# Swaps on a small binder for a MORN repeat protein

The target is a MORN repeat protein from Chitinophagaceae, and the sequence shown may be one domain of it.

Target sequence: MKIKHAYAKLLFRLFIILAIPFAGHAQKTKTANQPVYGKYGCTASRFSGGQIEYTPKGSFVIKANGTYTYYGFKEPSNGKFTVDKDGNLLFTGGYFNGGKAEKIDRPNKFFLTAPGISEHRWTCGLVN

Starting binder, 64 residues: QGFGDYELDEDEAEAAREAEELYRELKAANVDLAEEFEEEADEGNLDVDERREVIAKYRRKLRQ

Backbone model:
């Protein structure tokens, strides 16, 4: 009977859930998607007159508790972020509200867009 | 102070230098092509991979 087999698996999963459910599945997804927390410097660039010009755009700090602070104006701007499945940062509150830092194929670098940013995007990278 | 301390890595700096050199070569050979390159190179604050692709495209055009 197929129904009796399903009950046996359900009871087995209940017992294992109490013993093992925290062991692997959740840790793997968290570890794979987390940024390096710290300070990220931002720039906007343009190519004009045969030269690449870089304009400093301040910096932001991200913390493991899901908060960020932007230091591009006279007063700091605070908000929150979440990390999506691809490692991108989704900002709420503060200057980057509704914005996104998209992970690029370079270690610890993002393309940053937000409604308050007038340029197409900023390039931001970990400061050391 | 120290805000916006973005630092180019070696690949970013090299691609930037190559783009500037290519612009000078294009301008000397074909001003219209140099203008096309400048417009495409200025789109969207290119990352290193995007910049290298634009450079490769215009090096091919220069050699034709």
């Amino acid at each position: 009977m197929k129904i009796k087999h399903a009950y046996a698996k359900l009871l087995f999963r209940l017992f294992i859930i109490l013993a093992i459910p925290f062991a692997g599945h959740a840790q793997k997804t968290k570890t794979a998607n987390q940024p390096v927390y710290g300070k990220y410097g931002c720039t906007a660039s343009r190519f004009s007159g045969g030269q690449i010009e870089y304009t400093p755009k301040g910096s932001f700090v991200i913390k493991a508790n899901g908060t960020y602070t932007y230091y591009g104006f006279k007063e700091p701007s605070n908000g929150k972020f979440t990390v999506d499945k691809d490692g991108n940062l989704l900002f709420t509150g503060g200057y980057f509200n509704g914005g996104k830092a998209e992970k690029i194929d370079r270690p610890n670098k993002f393309f940053l867009t937000a409604p308050g940013i007038s340029e197409h995007r900023w390039t931001c990278g970990l400061v050391n | 102070q120290g805000f916006g301390d973005y630092e180019l890595d070696e690949d970013e700096a090299e691609a930037a230098r190559e783009a500037e050199e290519l612009y000078r070569e294009l301008k000397a050979a074909n001003v219209d092509l140099a203008e096309e390159f400048e417009e495409e190179a200025d789109e969207g604050n290119l990352d290193v991979d995007e910049r290298r692709e634009v450079i490769a495209k215009y090096r091919r055009k220069l050699r034709q």

Every structure and every binding outcome below comes from computational prediction; none has been measured.

## The leading loop and the first helix

Do D5G and L8E, made together in the binder's leading loop, make it a weaker binder of the target? Yes, weaker, by prediction. D5 sits loosely near the target's K39, G41 and V127, and G5 keeps only a light touch on V127. At position 8, both L and E pack on the target's Y54. The larger losses are next door: Y6 gives up its H-bond to the target's K109, and D9 its salt bridge to the same lysine. The extra negative charge of E8 doesn't make up for them. The two swaps can't be separated, and the parent sequence stays as it was.

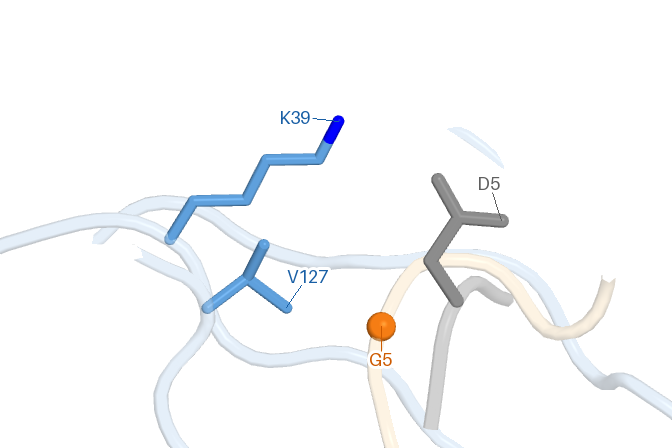
Close-up of D5G, with the old side chain in gray, the new one in orange and the target's K39 and V127 in blue. Here and below, any dashes link polar atoms that lie close in one sampled model; the text counts only contacts that most of the models share.

Can you tell me whether G4D, Y6I and E38Y together improve or worsen binding to the target? They worsen it, by a large predicted margin. In the parent sequence, G4 pairs backbone to backbone with the target's G58. Y6, in the same loop, packs among G41, T43, K109, T123, C124 and G125 and H-bonds to K109. E38, on the second helix, packs on F47 and S48 and reaches the backbone of G49. With the swaps in, the model can't place the binder reliably, so there are no new contacts to read. Isoleucine can't make tyrosine's H-bond, which may matter, but three changes share the blame. None is kept.

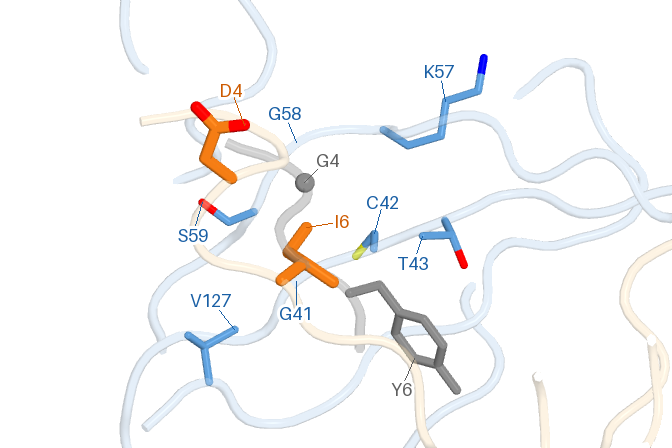
Close-up of Y6I and G4D, with the target's G41, C42, T43, K57, G58, S59 and V127.

Say whether A16N, on the first helix, hurts or helps the binder's binding to the target. It helps, according to the prediction. A16 only grazes the target's I52 and Y54; N16 packs on I52 and H-bonds to Y54. Elsewhere, D5 now forms a salt bridge with the target's K39, and the binder's N45 packs on W122. The likely reason is that asparagine brings a polar group that alanine lacks. This swap stands alone, so the gain belongs to it, and N16 joins the parent sequence.

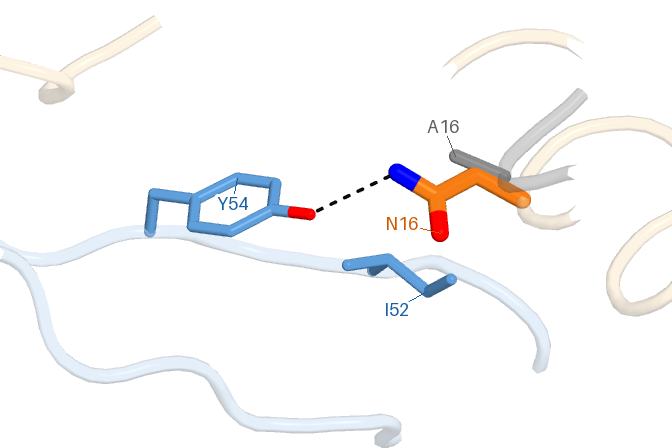
Close-up of A16N, with the target's I52 and Y54.

How would Y23W, further along the first helix, change the interaction with the target? It likely wouldn't change it; the two are predicted to bind about equally well. Y23 packs on the target's F47, G49 and G50, and W23 packs on the same three. Both side chains are large and aromatic, which probably explains why one stands in for the other. The parent sequence keeps Y23 for now.

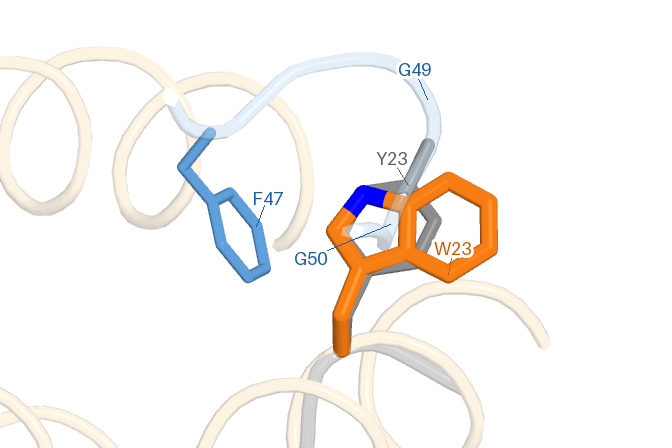
Close-up of Y23W, the old binder laid onto the new pose, with the target's F47, G49 and G50.

## Around K39, F47 and Y54

Will D5G, L8E and A19L together let the binder engage the target more strongly? No, far less strongly, the model predicts. D5 now holds the target's K39 in a salt bridge, and glycine, having no charge, can't; G5 only skims G125, L126 and V127. E8 still packs on Y54 and adds an H-bond to it. On the first helix, L19 keeps A19's contact with F47 and adds I52. Yet E12 loses its salt bridge to K109, and Y6 its packing on C124. The extra contacts don't rescue the trio, though the cost can't be assigned to any one swap. The parent sequence is unchanged.

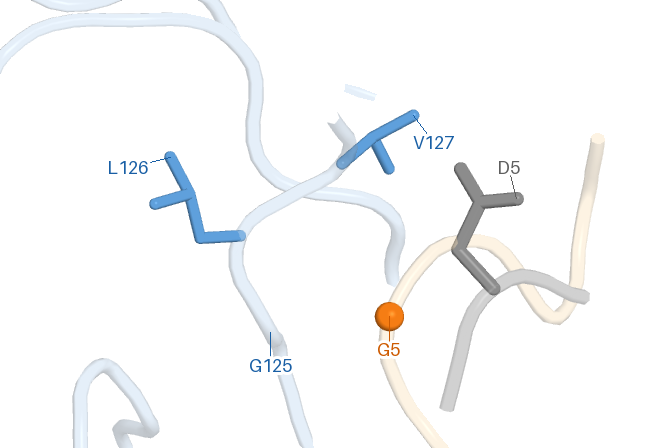
Close-up of D5G, the old binder laid onto the new pose, with the target's G125, L126 and V127.

Is the variant with E7W, Y23L and F37W predicted to be the better binder here? No, it is predicted much worse. In the parent sequence, the backbone of E7, in the leading loop, H-bonds to the target's K109. Y23 on the first helix and F37 on the second both pack on F47, with Y23 also covering G49 and G50. The variant gets no dependable placement, so its contacts can't be compared. Swapping tyrosine for leucine removes an aromatic ring beside F47, a possible factor, but the step doesn't isolate it. All three swaps are dropped.

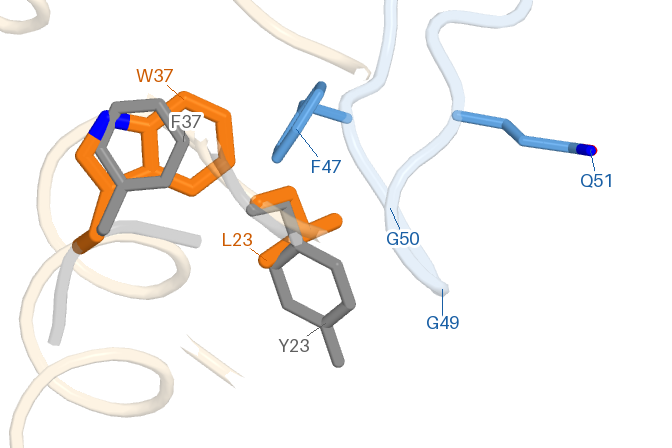
Close-up of Y23L and F37W, the variant laid onto the earlier design's pose, with the target's F47, G49, G50 and Q51.

Do F3I, D11Y and E43R together make this binder a weaker binder of the target? No, a stronger one, as predicted. In the leading loop, I3 packs on the target's Y54 just as F3 does. At the start of the first helix, D11 has a salt bridge with R106, while Y11 packs on that arginine instead. In a loop after the second helix, E43 has no lasting contact, and R43 lightly brushes H120. These modest changes don't clearly explain the gain, and no single swap can claim it. All three enter the parent sequence.

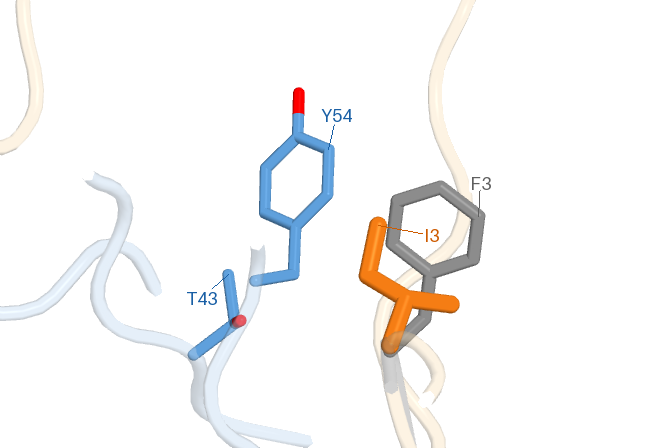
Close-up of F3I, with the target's T43 and Y54.

Can you tell me whether N16A and Y23W together improve or worsen binding to the target? They worsen it, in the model's view. N16 packs on the target's I52 and H-bonds to Y54; A16 does little more than graze both. W23 again covers F47, G49 and G50, as Y23 does. Y23W alone looked neutral in an earlier parent, so the loss of asparagine's polar contact is the likelier cause, though this pair doesn't prove it. The parent sequence keeps N16 and Y23.

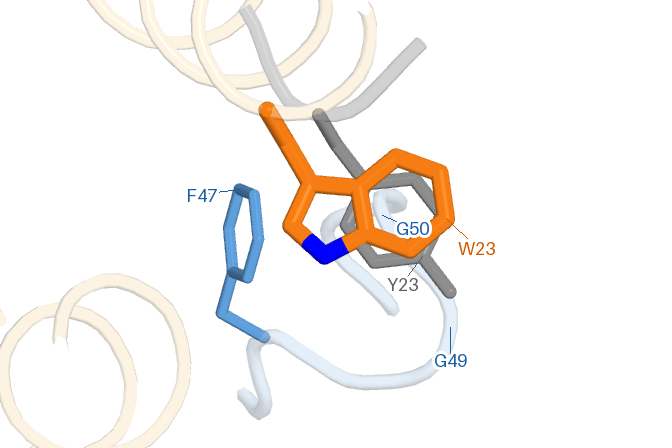
Close-up of Y23W, with the target's F47, G49 and G50.

## The loop at N45

Say whether N45P, in the loop before the third helix, hurts or helps the binder's binding to the target. It hurts, by prediction. N45's side chain H-bonds to the target's S45 and T123 and to the backbone of T43, S45 and R121, and the residue packs on A44, S45, R121 and W122. Its own backbone also H-bonds to S45 and R121. P45 keeps the backbone bond to R121 and packs on F111 and R121. Proline's side chain can't form H-bonds, which probably accounts for the loss; E12's new packing on K109 doesn't offset it. N45 stays.

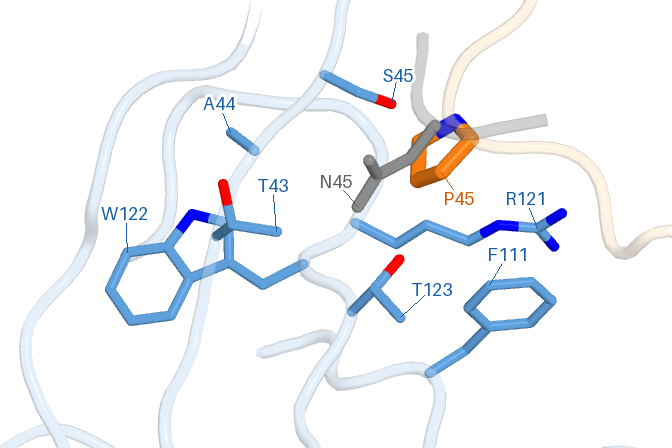
Close-up of N45P, with the target's T43, A44, S45, F111, R121, W122 and T123.

How would I3F and N45S together change the interaction with the target? They would weaken it greatly, the prediction says. F3 packs on the target's Y54, as I3 does, so little changes there. S45 of the binder only skims the target's S45 and R121, and N45's network of H-bonds is gone. Serine is polar but smaller than asparagine, and may simply reach less. That makes N45S the likelier culprit, without clearing I3F. Neither swap is kept.

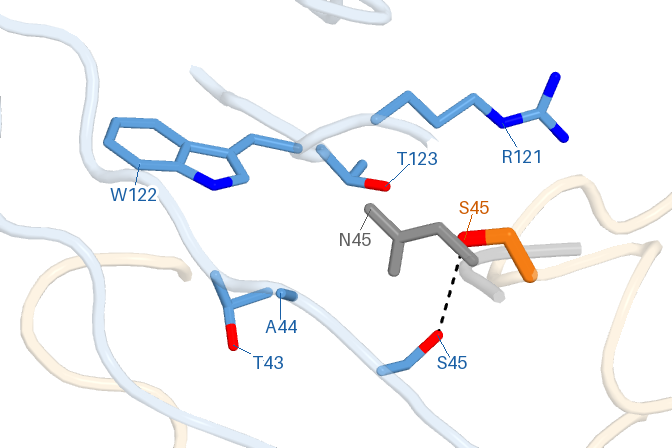
Close-up of N45S, with the target's T43, A44, S45, R121, W122 and T123.

Will D5P and A19I together let the binder engage the target more strongly? No, much less strongly, by the model's reckoning. D5 has its salt bridge with the target's K39, and A19, on the first helix, packs on F47. The variant's position on the target can't be predicted with confidence, so the new residues' contacts stay unknown. Proline has no charge to offer K39, which may be part of the trouble; how much A19I adds is unclear. The parent sequence holds on to D5 and A19.

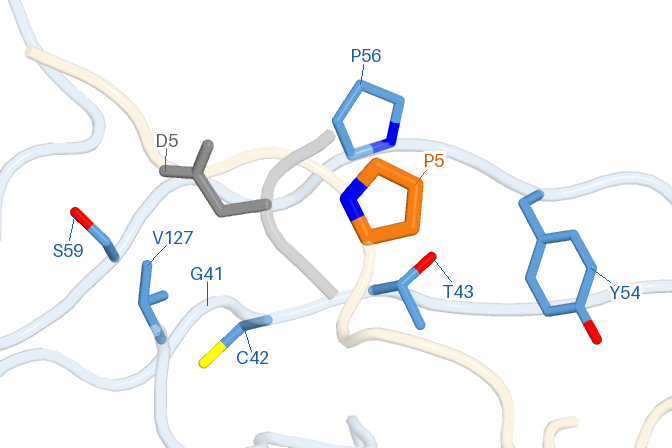
Close-up of D5P, the variant laid onto the earlier design's pose, with the target's G41, C42, T43, Y54, P56, S59 and V127.

Is the variant with I3F, E20S and N45P predicted to be the better binder here? No, it is predicted worse. The whole binder shifts on the target. F3 still packs on Y54, but L8 no longer does. On the first helix, E20 packs on Q51 and H-bonds to the backbone of I52, whereas S20 bonds to the backbone of G50. P45 keeps its backbone bond to R121 and packs on F111, without asparagine's side-chain bonds. D47's packing on F111 and E50's salt bridge with R121 go too. N45P is predicted to hurt alone, so it probably contributes here; the other two remain unresolved. None is carried forward.

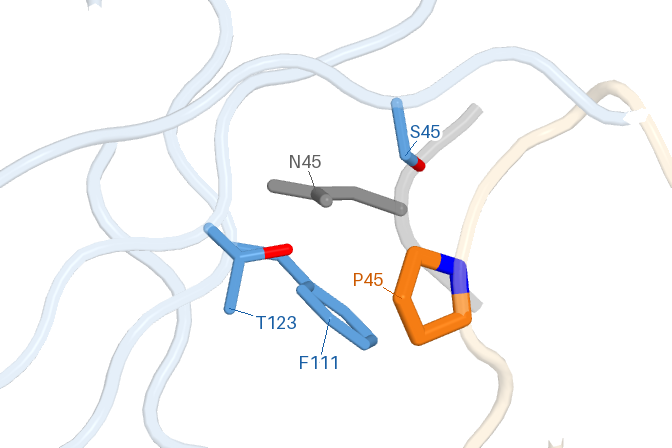
Close-up of N45P, the old binder laid onto the new pose, with the target's S45, F111 and T123.

## Charged and polar contacts near R46, K109 and Y54

Does D42V, in the loop after the second helix, make this binder a weaker binder of the target? Yes, far weaker, by prediction. D42 packs on the target's R46 and F47, forms a salt bridge with R46 and H-bonds to the backbone of F47. With valine there, the model no longer finds a trustworthy pose. Valine has neither the charge nor the polar group for those bonds, which is the probable reason. D42V is the only change, so the large loss is its own. D42 stays.

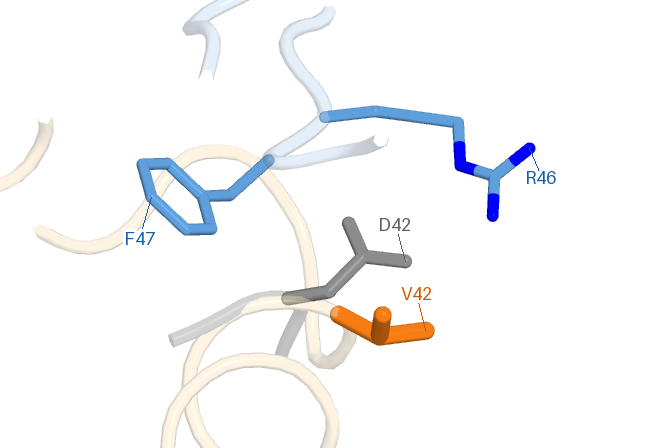
Close-up of D42V, the variant laid onto the earlier design's pose, with the target's R46 and F47.

Can you tell me whether E12D and Y23M, both on the first helix, improve or worsen binding to the target? They worsen it badly, according to the model. E12 has a salt bridge with the target's K109, and Y23 packs on F47, G49 and G50. Where the altered binder would sit is too uncertain to read. Aspartate keeps the negative charge on a shorter side chain, while methionine gives up the aromatic ring. Either might matter, and the step can't say which. Both swaps are set aside.

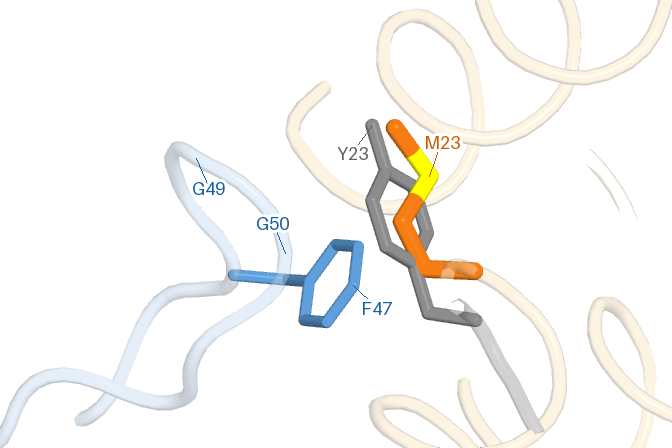
Close-up of Y23M, with the target's F47, G49 and G50.

Say whether N16L hurts or helps the binder's binding to the target. It hurts, the prediction suggests. L16 still packs on the target's I52, but the H-bond from N16 to Y54 disappears. N45 gains packing on T123, which isn't enough to compensate. Leucine is greasy and can't H-bond through its side chain, so the missing polar contact is the likely reason. With no other swap involved, the loss is N16L's own, and N16 remains.

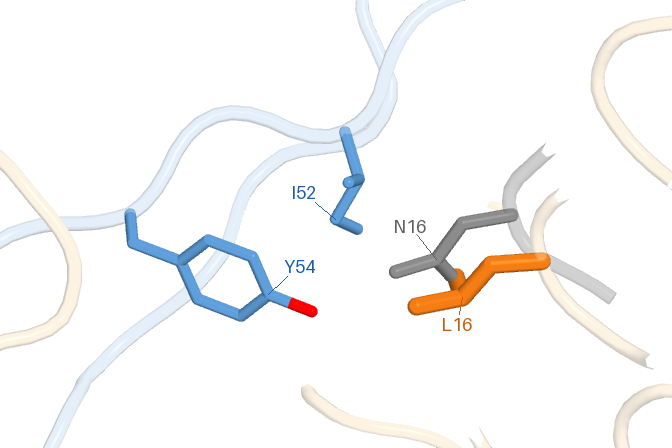
Close-up of N16L, with the target's I52 and Y54.

How would E20Y and N45Y together change the interaction with the target? They would weaken it severely, by prediction. E20 packs on the target's Q51 and H-bonds to the backbone of I52, while N45 bonds and packs across T43, S45, R121 and their neighbours. The model settles on no clear pose for the double variant. Tyrosine is much bulkier than asparagine and may not fit in its place, but E20Y could be at fault as well. The parent sequence keeps E20 and N45.

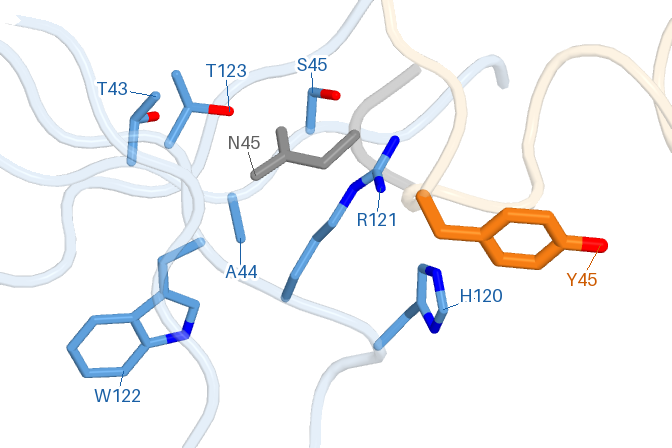
Close-up of N45Y, the variant laid onto the earlier design's pose, with the target's T43, A44, S45, H120, R121, W122 and T123.

## F47 and the two ends of its surroundings

Will Y23W and D47S together let the binder engage the target more strongly? Yes, more strongly, the model predicts. W23 packs on the target's F47, G49 and G50, as Y23 does. In the loop before the third helix, D47 packs on F111; S47 does too, and adds an H-bond to D105. D9 and E12 also gain packing on R106, and E12 on K109, while A19 loses F47 and N45 one bond to R121's backbone. Removing a negative charge near D105 may help, though the pair isn't separated. Both swaps join the parent sequence.

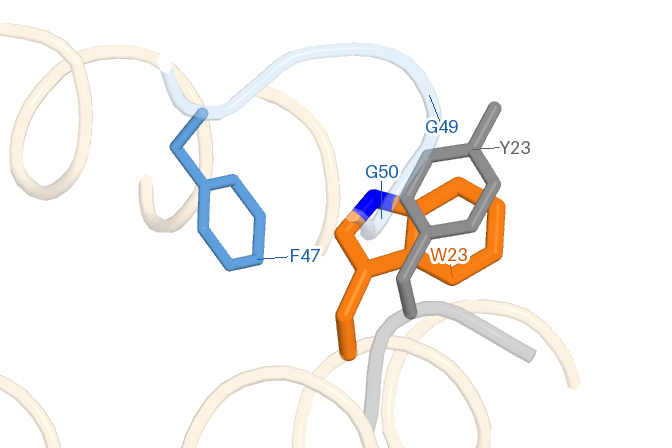
Close-up of Y23W, with the target's F47, G49 and G50.

Is the variant with F37M, A41I and N45D predicted to be the better binder here? No, it is predicted far worse. On the second helix, M37 and I41 still pack on the target's F47, as F37 and A41 do. D45 forms a salt bridge with R121 and packs on it, but N45's H-bonds to T43, S45 and T123 vanish. E50 loses its own salt bridge with R121, and D9 its packing on R106. One new charge pair probably doesn't replace that polar network, though the helix swaps may also contribute. The parent sequence stands.

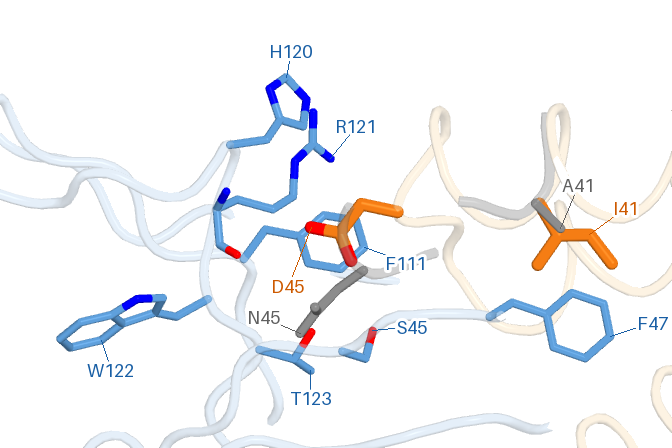
Close-up of N45D and A41I, with the target's S45, F47, F111, H120, R121, W122 and T123.

## The binder as a whole

The best design is therefore the parent sequence carrying F3I, D11Y, A16N, Y23W, E43R and D47S, predicted to bind far more strongly than the starting binder.

Best design: QGIGDYELDEYEAEANREAEELWRELKAANVDLAEEFEEEADRGNLSVDERREVIAKYRRKLRQ

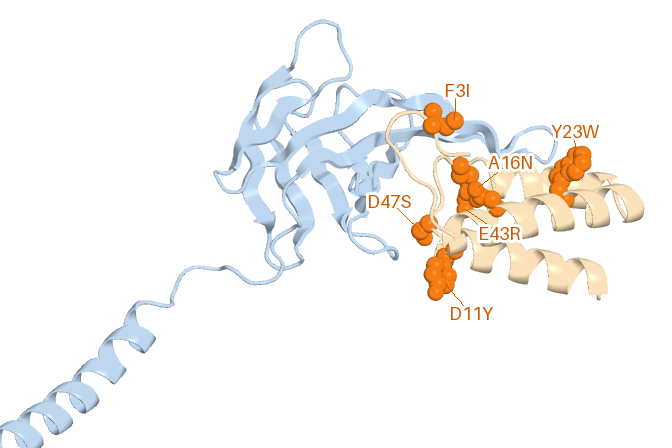
The whole final complex, with the target in pale blue, the binder in pale orange and the side chains that differ from the start as orange spheres.

## What this target wants from a binder

The predictions favor a small polar side chain at 45, and asparagine above all. Proline alone is predicted to hurt there, and serine, tyrosine and aspartate each appear in sets that do worse. Position 16 also favors asparagine, which can both pack on I52 and H-bond to Y54; leucine manages only the packing.

Negative charge suits the places that face the target's basic residues: D42 at R46, D5 at K39, D9 and E12 at K109, and E50 at R121. The evidence is cleanest for D42, where valine alone is very costly. For D5 and E12 it comes from combined swaps, and D9 and E50 are never swapped. Near the target's own D105, an uncharged serine at 47 looks acceptable, perhaps helpful.

F47 wants a broad aromatic partner at 23, where tyrosine and tryptophan look interchangeable, with F37 and A41 beside it. Leucine and methionine at 23 appear only in failing sets, so doubt remains. Y6 offers both packing and an H-bond near K109, and is best left alone.

What to avoid, then, is trading a polar or charged contact for a greasy one, or assuming that a new contact repays the loss of an old network.